# Fitting a minibinder to an AraC family regulator

How does a small protein grip a surface that is oily in one place and charged in the next? This site, on an AraC family transcriptional regulator from Rhodobacterales, sets leucines and valines beside arginines, a glutamate and exposed backbone. A binder has to cover the nonpolar patches while giving polar groups something in return for the water they lose.

The target sequence, possibly one domain of the full protein: MTRHDHPAATYEARIRRVTRYIVDTPDGDLSLDALADVAAMSRFHFHRVYAAMTGETVAQAVRRLRLHRAGKWLVQGVIR

The starting minibinder, 88 residues long: SKELEAEIRSDLLSLSEKLVEIFKTPESILRAAQELERFMKRFKKKYKKATGSAGRLVRRFMSLLSNLLGLLKRGAAADAADAAANNQ

Predicted starting complex, target first:
């Protein structure tokens, strides 16, 4: 099925934008509503598209990326 | 010794690089936990004879890695629970 939301837009590009937003804004609003807005999609459509495109739910991705940050801080020796 | 402490810190930096690569993929929290657990076993064994300031550094790093492992295991459990709920 072909999607024609705008000339350059693809679901892939929108999902990449969401992932970058999560990585760049670890302490920000990462609710489903906020992330759907970043993707320019309704909440319901975004949740399904995200899971289909990435292989995990939005909740799983947020959790993974937040834990990545915690592990990075630990190992980079800011530990005292 | 200062040389030993530098080696200990270098091993931790190598772990950081490996974890970064693991976290690039979806559903990777469990794999990160498994890799961290393997690293902790090797790290403890490699430096079991370390004494003085190096020994204190090893113990401090093991404590912090244990805390991280706990966080990763809870995250992996949450991922599993989410997957089960979505399938039912």
């Amino acid at each position: 099925m072909t999607r024609h939301d705008h000339p350059a837009a693809t679901y892939e590009a929108r999902i990449r934008r969401v992932t970058r937003y999560i990585v760049d804004t670890p302490d920000g609003d990462l609710s489903l509503d906020a992330l759907a807005d970043v993707a320019a999609m309704s909440r319901f459509h975004f949740h399904r598209v995200y899971a289909a495109m990435t292989g995990e739910t939005v909740a799983q991705a947020v959790r993974r990326l937040r834990l990545h940050r915690a592990g990075k801080w630990l190992v980079q020796g800011v530990i005292r | 010794s200062k040389e030993l402490e530098a080696e200990i810190r270098s091993d931790l930096l190598s772990l950081s690089e490996k974890l970064v690569e693991i976290f690039k993929t979806p559903e990777s929290i469990l794999r990160a936990a498994q890799e961290l657990e393997r690293f902790m076993k090797r790290f403890k064994k490699k430096y079991k004879k370390a004494t003085g300031s190096a020994g204190r550094l090893v113990r401090r790093f093991m404590s912090l890695l244990s805390n991280l492992l706990g966080l990763l295991k809870r995250g992996a459990a949450a991922d599993a629970a989410d997957a089960a709920a979505n399938n039912q």

The structures and binding effects here may look plausible, but all are computed, not measured. Each candidate is built on, and compared with, the best design so far, called the reference. Substitutions are always in the binder.

## 1. D79Y

Q: D79, in the binder's third helix, rests against target Q60 and forms a salt bridge with target R63. How should D79Y rank against the reference?

A: Far below it in predicted binding. The candidate has no reliable bound structure, so its contacts are unknown. Tyrosine adds bulk and removes the charge that paired with arginine, and either could matter. D79 stays.

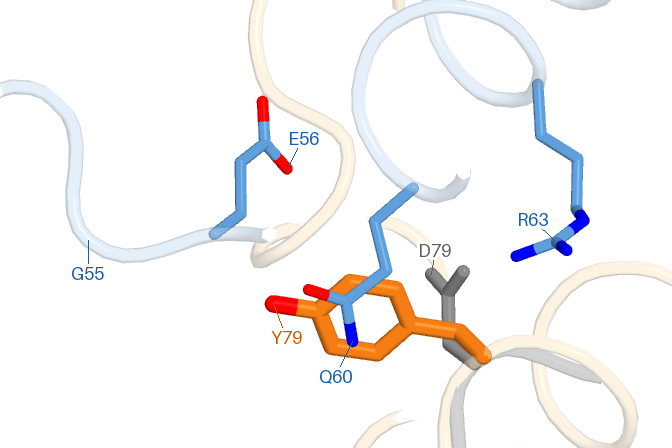
D79Y overlaid on the reference pose, with the old side chain gray, the new one orange, and target G55, E56, Q60 and R63 blue. These views use one predicted model apiece and draw its polar contacts as dashes; the description keeps to bonds found in a majority of the models.

## 2. E27Q

Q: Binder loop residue E27 makes a backbone hydrogen bond to target E56. Does E27Q favor or disfavor complex formation?

A: Formation is predicted to be favored, and this becomes the reference. Q27 keeps that bond and adds a hydrogen bond to the backbone of target G55. The likely benefit is removing a negative charge beside the target's glutamate.

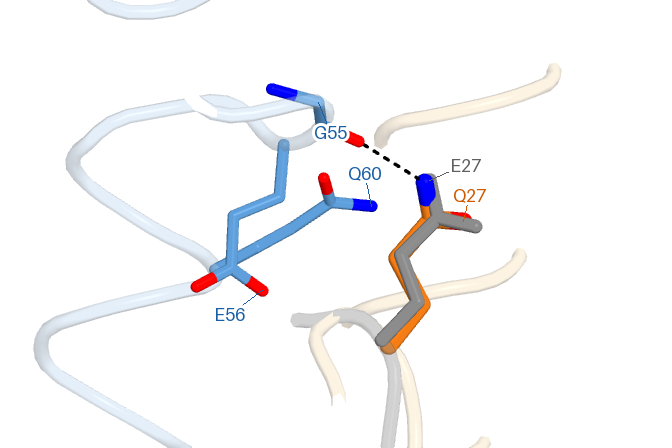
E27Q beside target G55, E56 and Q60.

## 3. D79E

Q: Binder D79 pairs with target R63. Does binding survive D79E intact?

A: No, it is predicted to weaken, so aspartate stays. E79 has the same charge but only grazes the arginine. Its extra methylene probably puts the carboxylate out of position, suggesting that geometry matters along with charge.

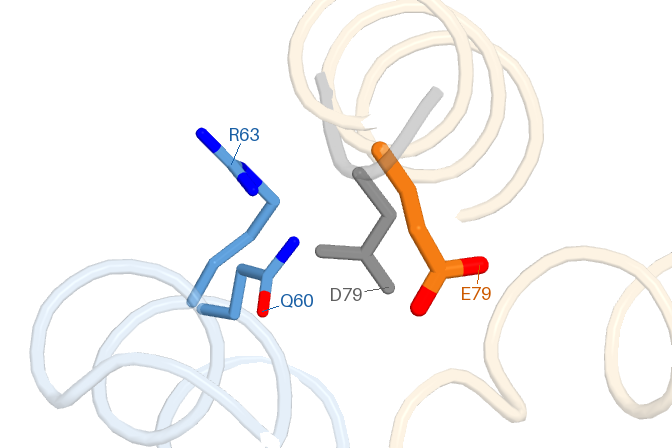
D79E with target Q60 and R63.

## 4. P26Q+Q27K

Q: In the binder loop, P26 lies against target E56, while Q27 hydrogen-bonds to target G55 and E56. What's the verdict on P26Q+Q27K?

A: Unfavorable: much weaker predicted binding, with no dependable pose. Losing proline's rigidity may loosen the loop, but its effect cannot be separated from that of the lysine. Neither is kept.

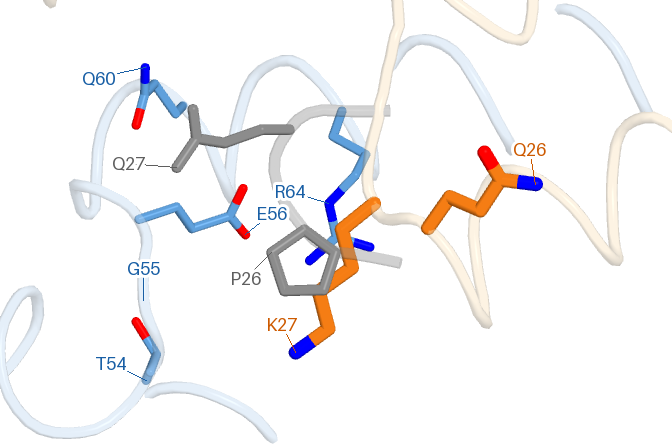
P26Q+Q27K overlaid on the reference pose near target G55, E56 and R64.

## 5. L13M

Q: L13, in the binder's first helix, touches target I79. In short, what is the expected effect of L13M?

A: Essentially none, and the reference stands. M13 touches the same isoleucine, and binder L12 picks up target V75. Either nonpolar side chain seems adequate here.

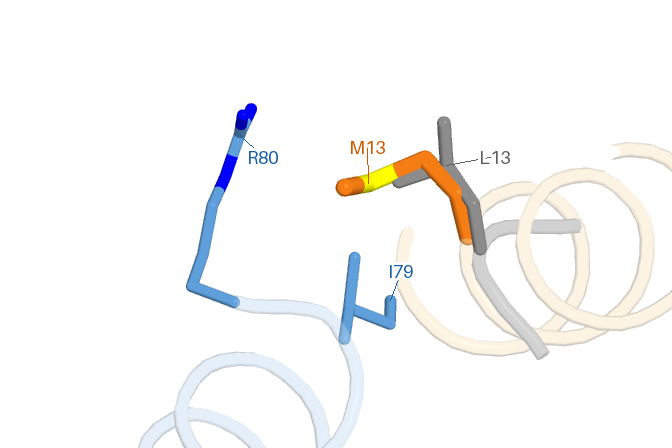
L13M beside target I79 and R80.

## 6. V20Y

Q: Binder V20, also in the first helix, sits against target H68. Does V20Y make a better, worse or equivalent binder?

A: Equivalent, as modelled. Y20 meets the same histidine, so there appears to be room for a ring but no reward for it. Valine stays.

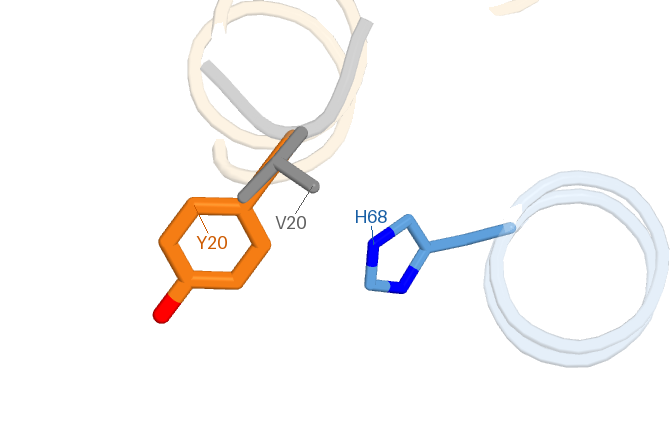
V20Y next to target H68.

## 7. F23L

Q: Near the end of the first helix, binder F23 nestles against target R64, L67 and H68, with a backbone hydrogen bond to that arginine. Where does F23L rank?

A: Above the reference in predicted binding, so it takes over. L23 keeps those contacts, while binder V20 reaches target K72 and binder T25 gains a backbone hydrogen bond to target R64. A smaller hydrophobic side chain may let its neighbors settle closer.

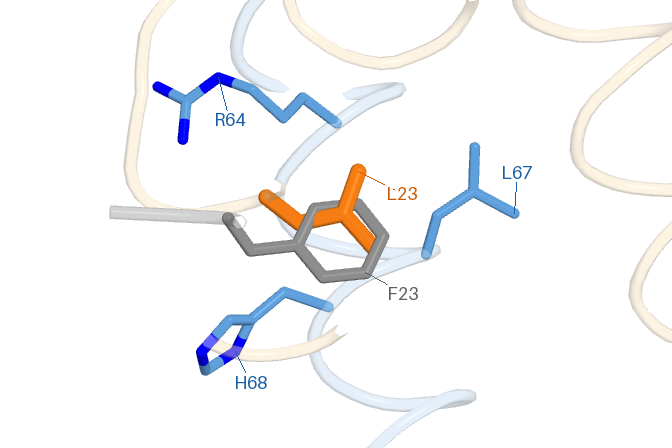
F23L among target R64, L67 and H68.

## 8. S28E

Q: S28, in the binder's second helix, only brushes target R64. Is complex formation favored by S28E?

A: It is strongly disfavored in the prediction, and serine stays. A glutamate near an arginine might suggest a salt bridge, but E28 remains in marginal contact. The contacts do not explain the loss.

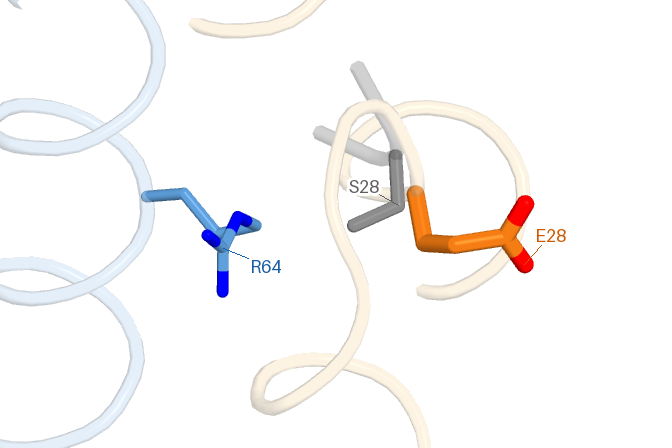
S28E near target R64.

## 9. S16N+F61H

Q: Binder S16, in the first helix, touches target L74 and V75, and binder F61, in the third, touches target V78. Does binding come through S16N+F61H intact?

A: No, computed binding weakens, and both are dropped. N16 keeps target V75 but loses L74, while H61 still meets target V78. Binder R9 gains target V78, and binder V20 loses target K72. Both new side chains are polar and may suit this oily patch poorly, though neither is tested alone.

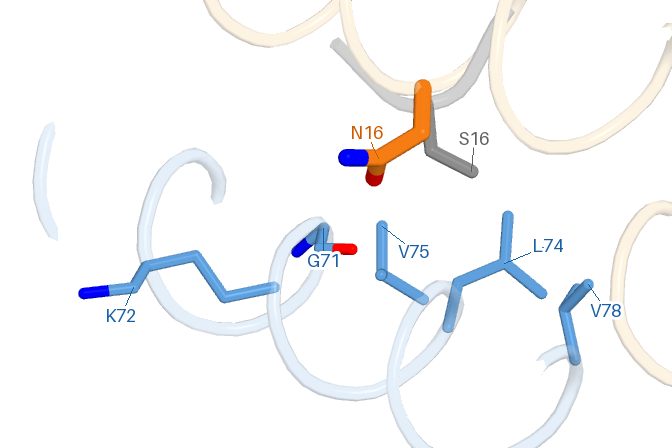
S16N with target G71, K72, L74, V75 and V78.

## 10. D79R

Q: Binder D79 forms its salt bridge with target R63. What's the binding verdict on D79R?

A: Unfavorable: predicted binding is far weaker, and no trustworthy pose emerges. Reversing the charge presumably turns attraction into repulsion. Aspartate stays, having outranked tyrosine, glutamate and arginine.

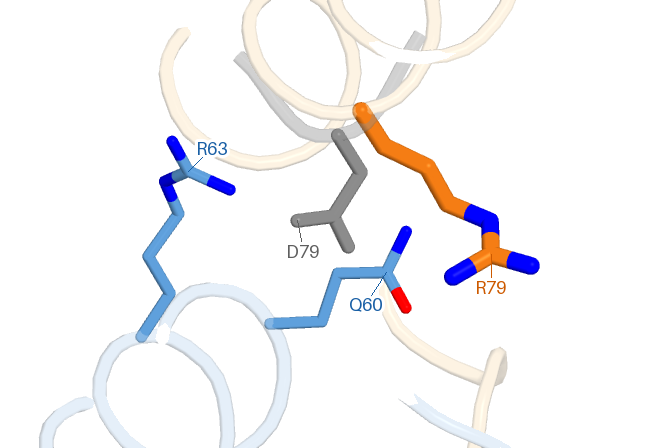
D79R with target Q60 and R63.

## 11. L23R

Q: Binder L23 lies against target R64, L67 and H68. What should we expect from L23R?

A: It is expected to diminish binding greatly, so leucine stays. R23 keeps the backbone bond to target R64, but now lies against target L65 and H68, leaving L67. Binder L19 gains target G71 and binder I22 gains target R64, while binder V20 loses target H68 and K72. A charge probably cannot occupy leucine's nonpolar seat, and the interface shifts.

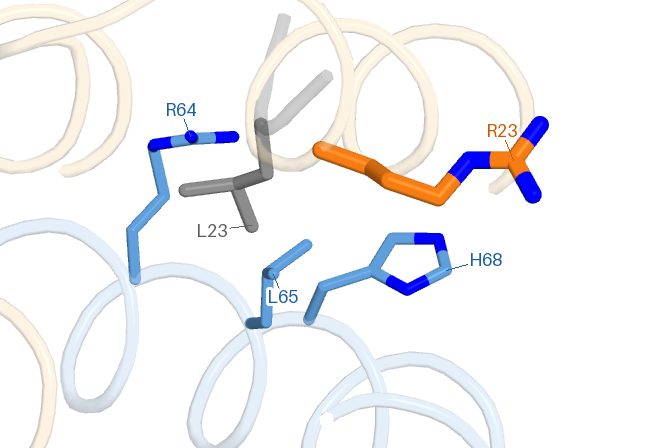
L23R near target R64, L65 and H68, with the reference binder overlaid on the new pose.

## 12. L23E+R60S

Q: Binder L23 contacts target R64, L67 and H68, while binder R60, in the third helix, has no consistent partner. Is L23E+R60S better, worse or equivalent?

A: A far worse binder by prediction, with no reliable pose, and it is set aside. Burying a charge at position 23 is a plausible cause, consistent with L23R, but R60S may contribute.

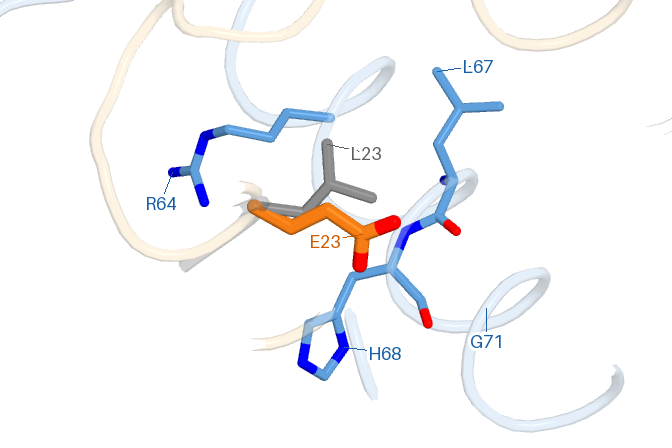
L23E overlaid on the reference pose among target R64, L67, H68 and G71.

## 13. L23F+G75D

Q: Binder L23 sits against target R64, L67 and H68, and binder G75, in the third helix, skims target R63. How does L23F+G75D rank?

A: Far below the reference in predicted binding, so neither is kept. F23 has leucine's partners, and D75 presses against target R63 and L67. Binder A78, D79 and N86 gain interactions with target R63, Q60 and T57 respectively, but binder T25 loses its bond to target R64. Phenylalanine already ranked below leucine, and crowding a carboxylate against target L67 may deepen the loss.

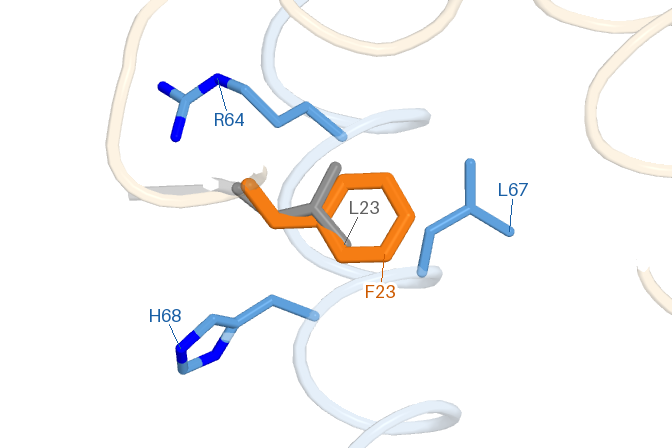
L23F among target R64, L67 and H68.

## 14. Q27G+L71K

Q: Binder Q27 hydrogen-bonds to target G55 and E56 and leans on the latter, while binder L71, in the third helix, hardly reaches target L67. Does Q27G+L71K favor or disfavor the complex?

A: Neither: predicted formation is about the same, and the reference holds. G27 retains only the backbone bond to target E56, and K71 stays peripheral. Unless the substitutions offset each other, this suggests E27Q helped more by removing charge than by adding a hydrogen bond.

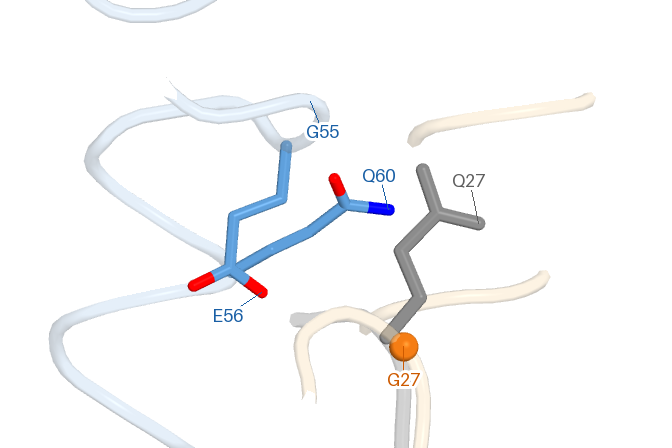
Q27G beside target G55, E56 and Q60.

## 15. S16A+L68F

Q: Binder S16 contacts target L74 and V75, while binder L68, in the third helix, just grazes target L74. Does binding survive S16A+L68F?

A: Yes, and it is predicted to improve, making this the reference. A16 keeps serine's partners, and F68 spreads across target A70, G71 and L74. The ring may fill space over the small alanine and glycine, while A16 removes a hydroxyl from an oily patch. The credit belongs to the pair.

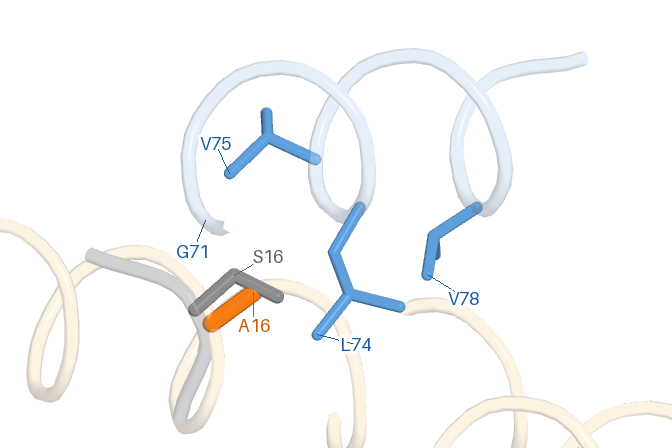
S16A with target G71, L74, V75 and V78.

## 16. L12A

Q: Binder L12, in the first helix, rests on target V78. What's the verdict on L12A?

A: Favorable: stronger predicted binding, and a new reference. A12 still touches that valine. Binder R9 now hydrogen-bonds to the backbone of target I79, and binder L64 and L65 reach target G77 and L74 respectively. Trimming the side chain probably lets this end of the target draw closer.

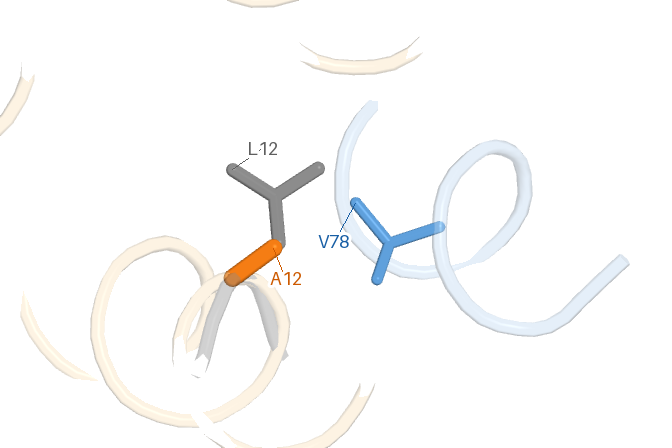
L12A next to target V78.

## 17. P26D+F68M

Q: Binder P26 touches target E56, and binder F68 covers target A70, G71 and L74. What is the expected effect of P26D+F68M?

A: Binding is expected to fall sharply, so both are discarded. M68 keeps the ring's partners. D26 forms a salt bridge with target R64 but sits near the like charge of target E56. Binder K24 gains target H68, while binder L13, V20 and T25 lose their links to target V78, H68 and R64 respectively. Repulsion or a looser loop may outweigh the new bridge, though methionine could share the blame.

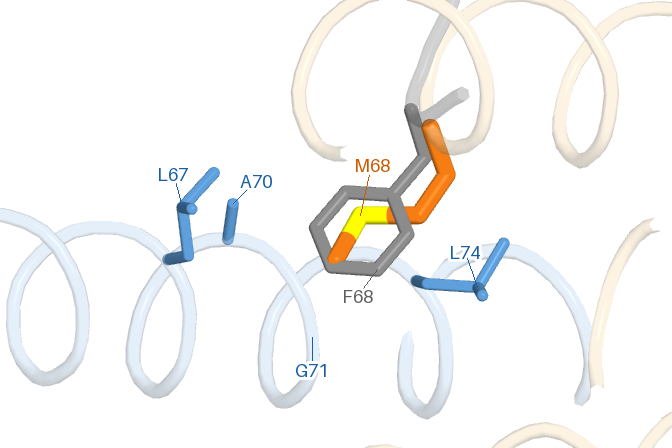
F68M with target L67, A70, G71 and L74.

## 18. E17Q

Q: Binder E17, in the first helix, lies against target V75. Is E17Q better, worse or equivalent?

A: Equivalent in predicted binding, and it is not carried forward. Q17 scarcely meets that valine, and binder L13 loses target V78, suggesting that neither contact is decisive.

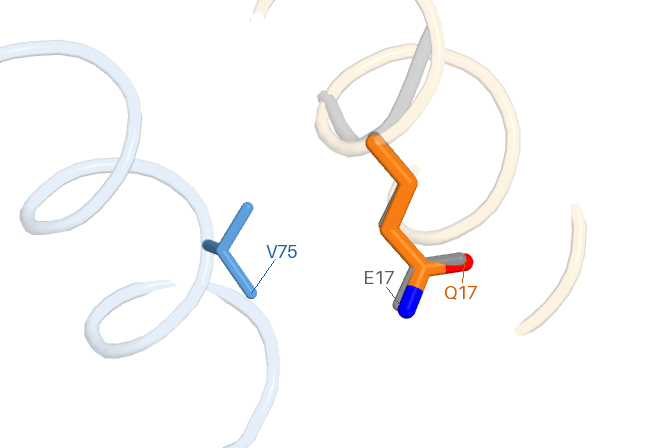
E17Q beside target V75.

## What this target wants

The best design is candidate 16, carrying L12A+S16A+F23L+E27Q+L68F. It ranks far above the start in predicted binding, and its interface is modelled with confidence.

Its sequence: SKELEAEIRSDALSLAEKLVEILKTPQSILRAAQELERFMKRFKKKYKKATGSAGRLVRRFMSLLSNFLGLLKRGAAADAADAAANNQ

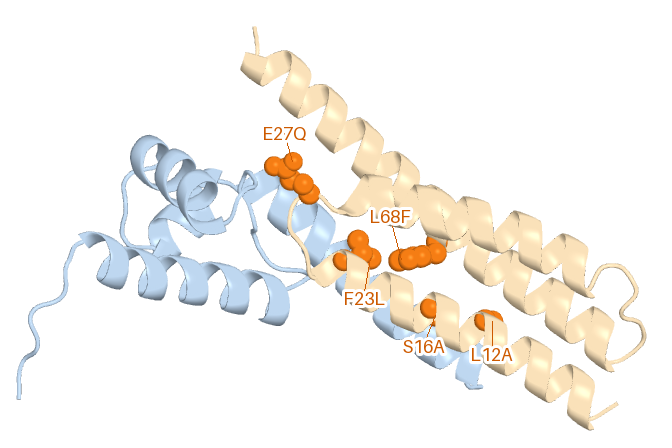
The final complex, with the target pale blue, the binder pale orange and side chains that differ from the start as orange spheres.

The predictions favor a nonpolar center with carefully sized side chains: leucine at binder position 23 against target L67 and H68, alanine at 12 against target V78, and alanine at 16 together with phenylalanine at 68 around target L74. Binder positions 13, 17 and 20 tolerate the alternatives tried.

Around that center, they favor aspartate at binder position 79, which joins binder D82 in pairing with target R63, and a neutral residue at 27 beside target E56. Binder R9 and R60 hydrogen-bond to the backbone at the target's far end. Keeping binder P26 looks prudent, although it is only ever replaced alongside another substitution.

The predictions argue against charge at binder position 23, replacing D79 and adding glutamate at 28. Less certainly, they also disfavor acids at 26 and 75, and polar replacements at 16 and 61.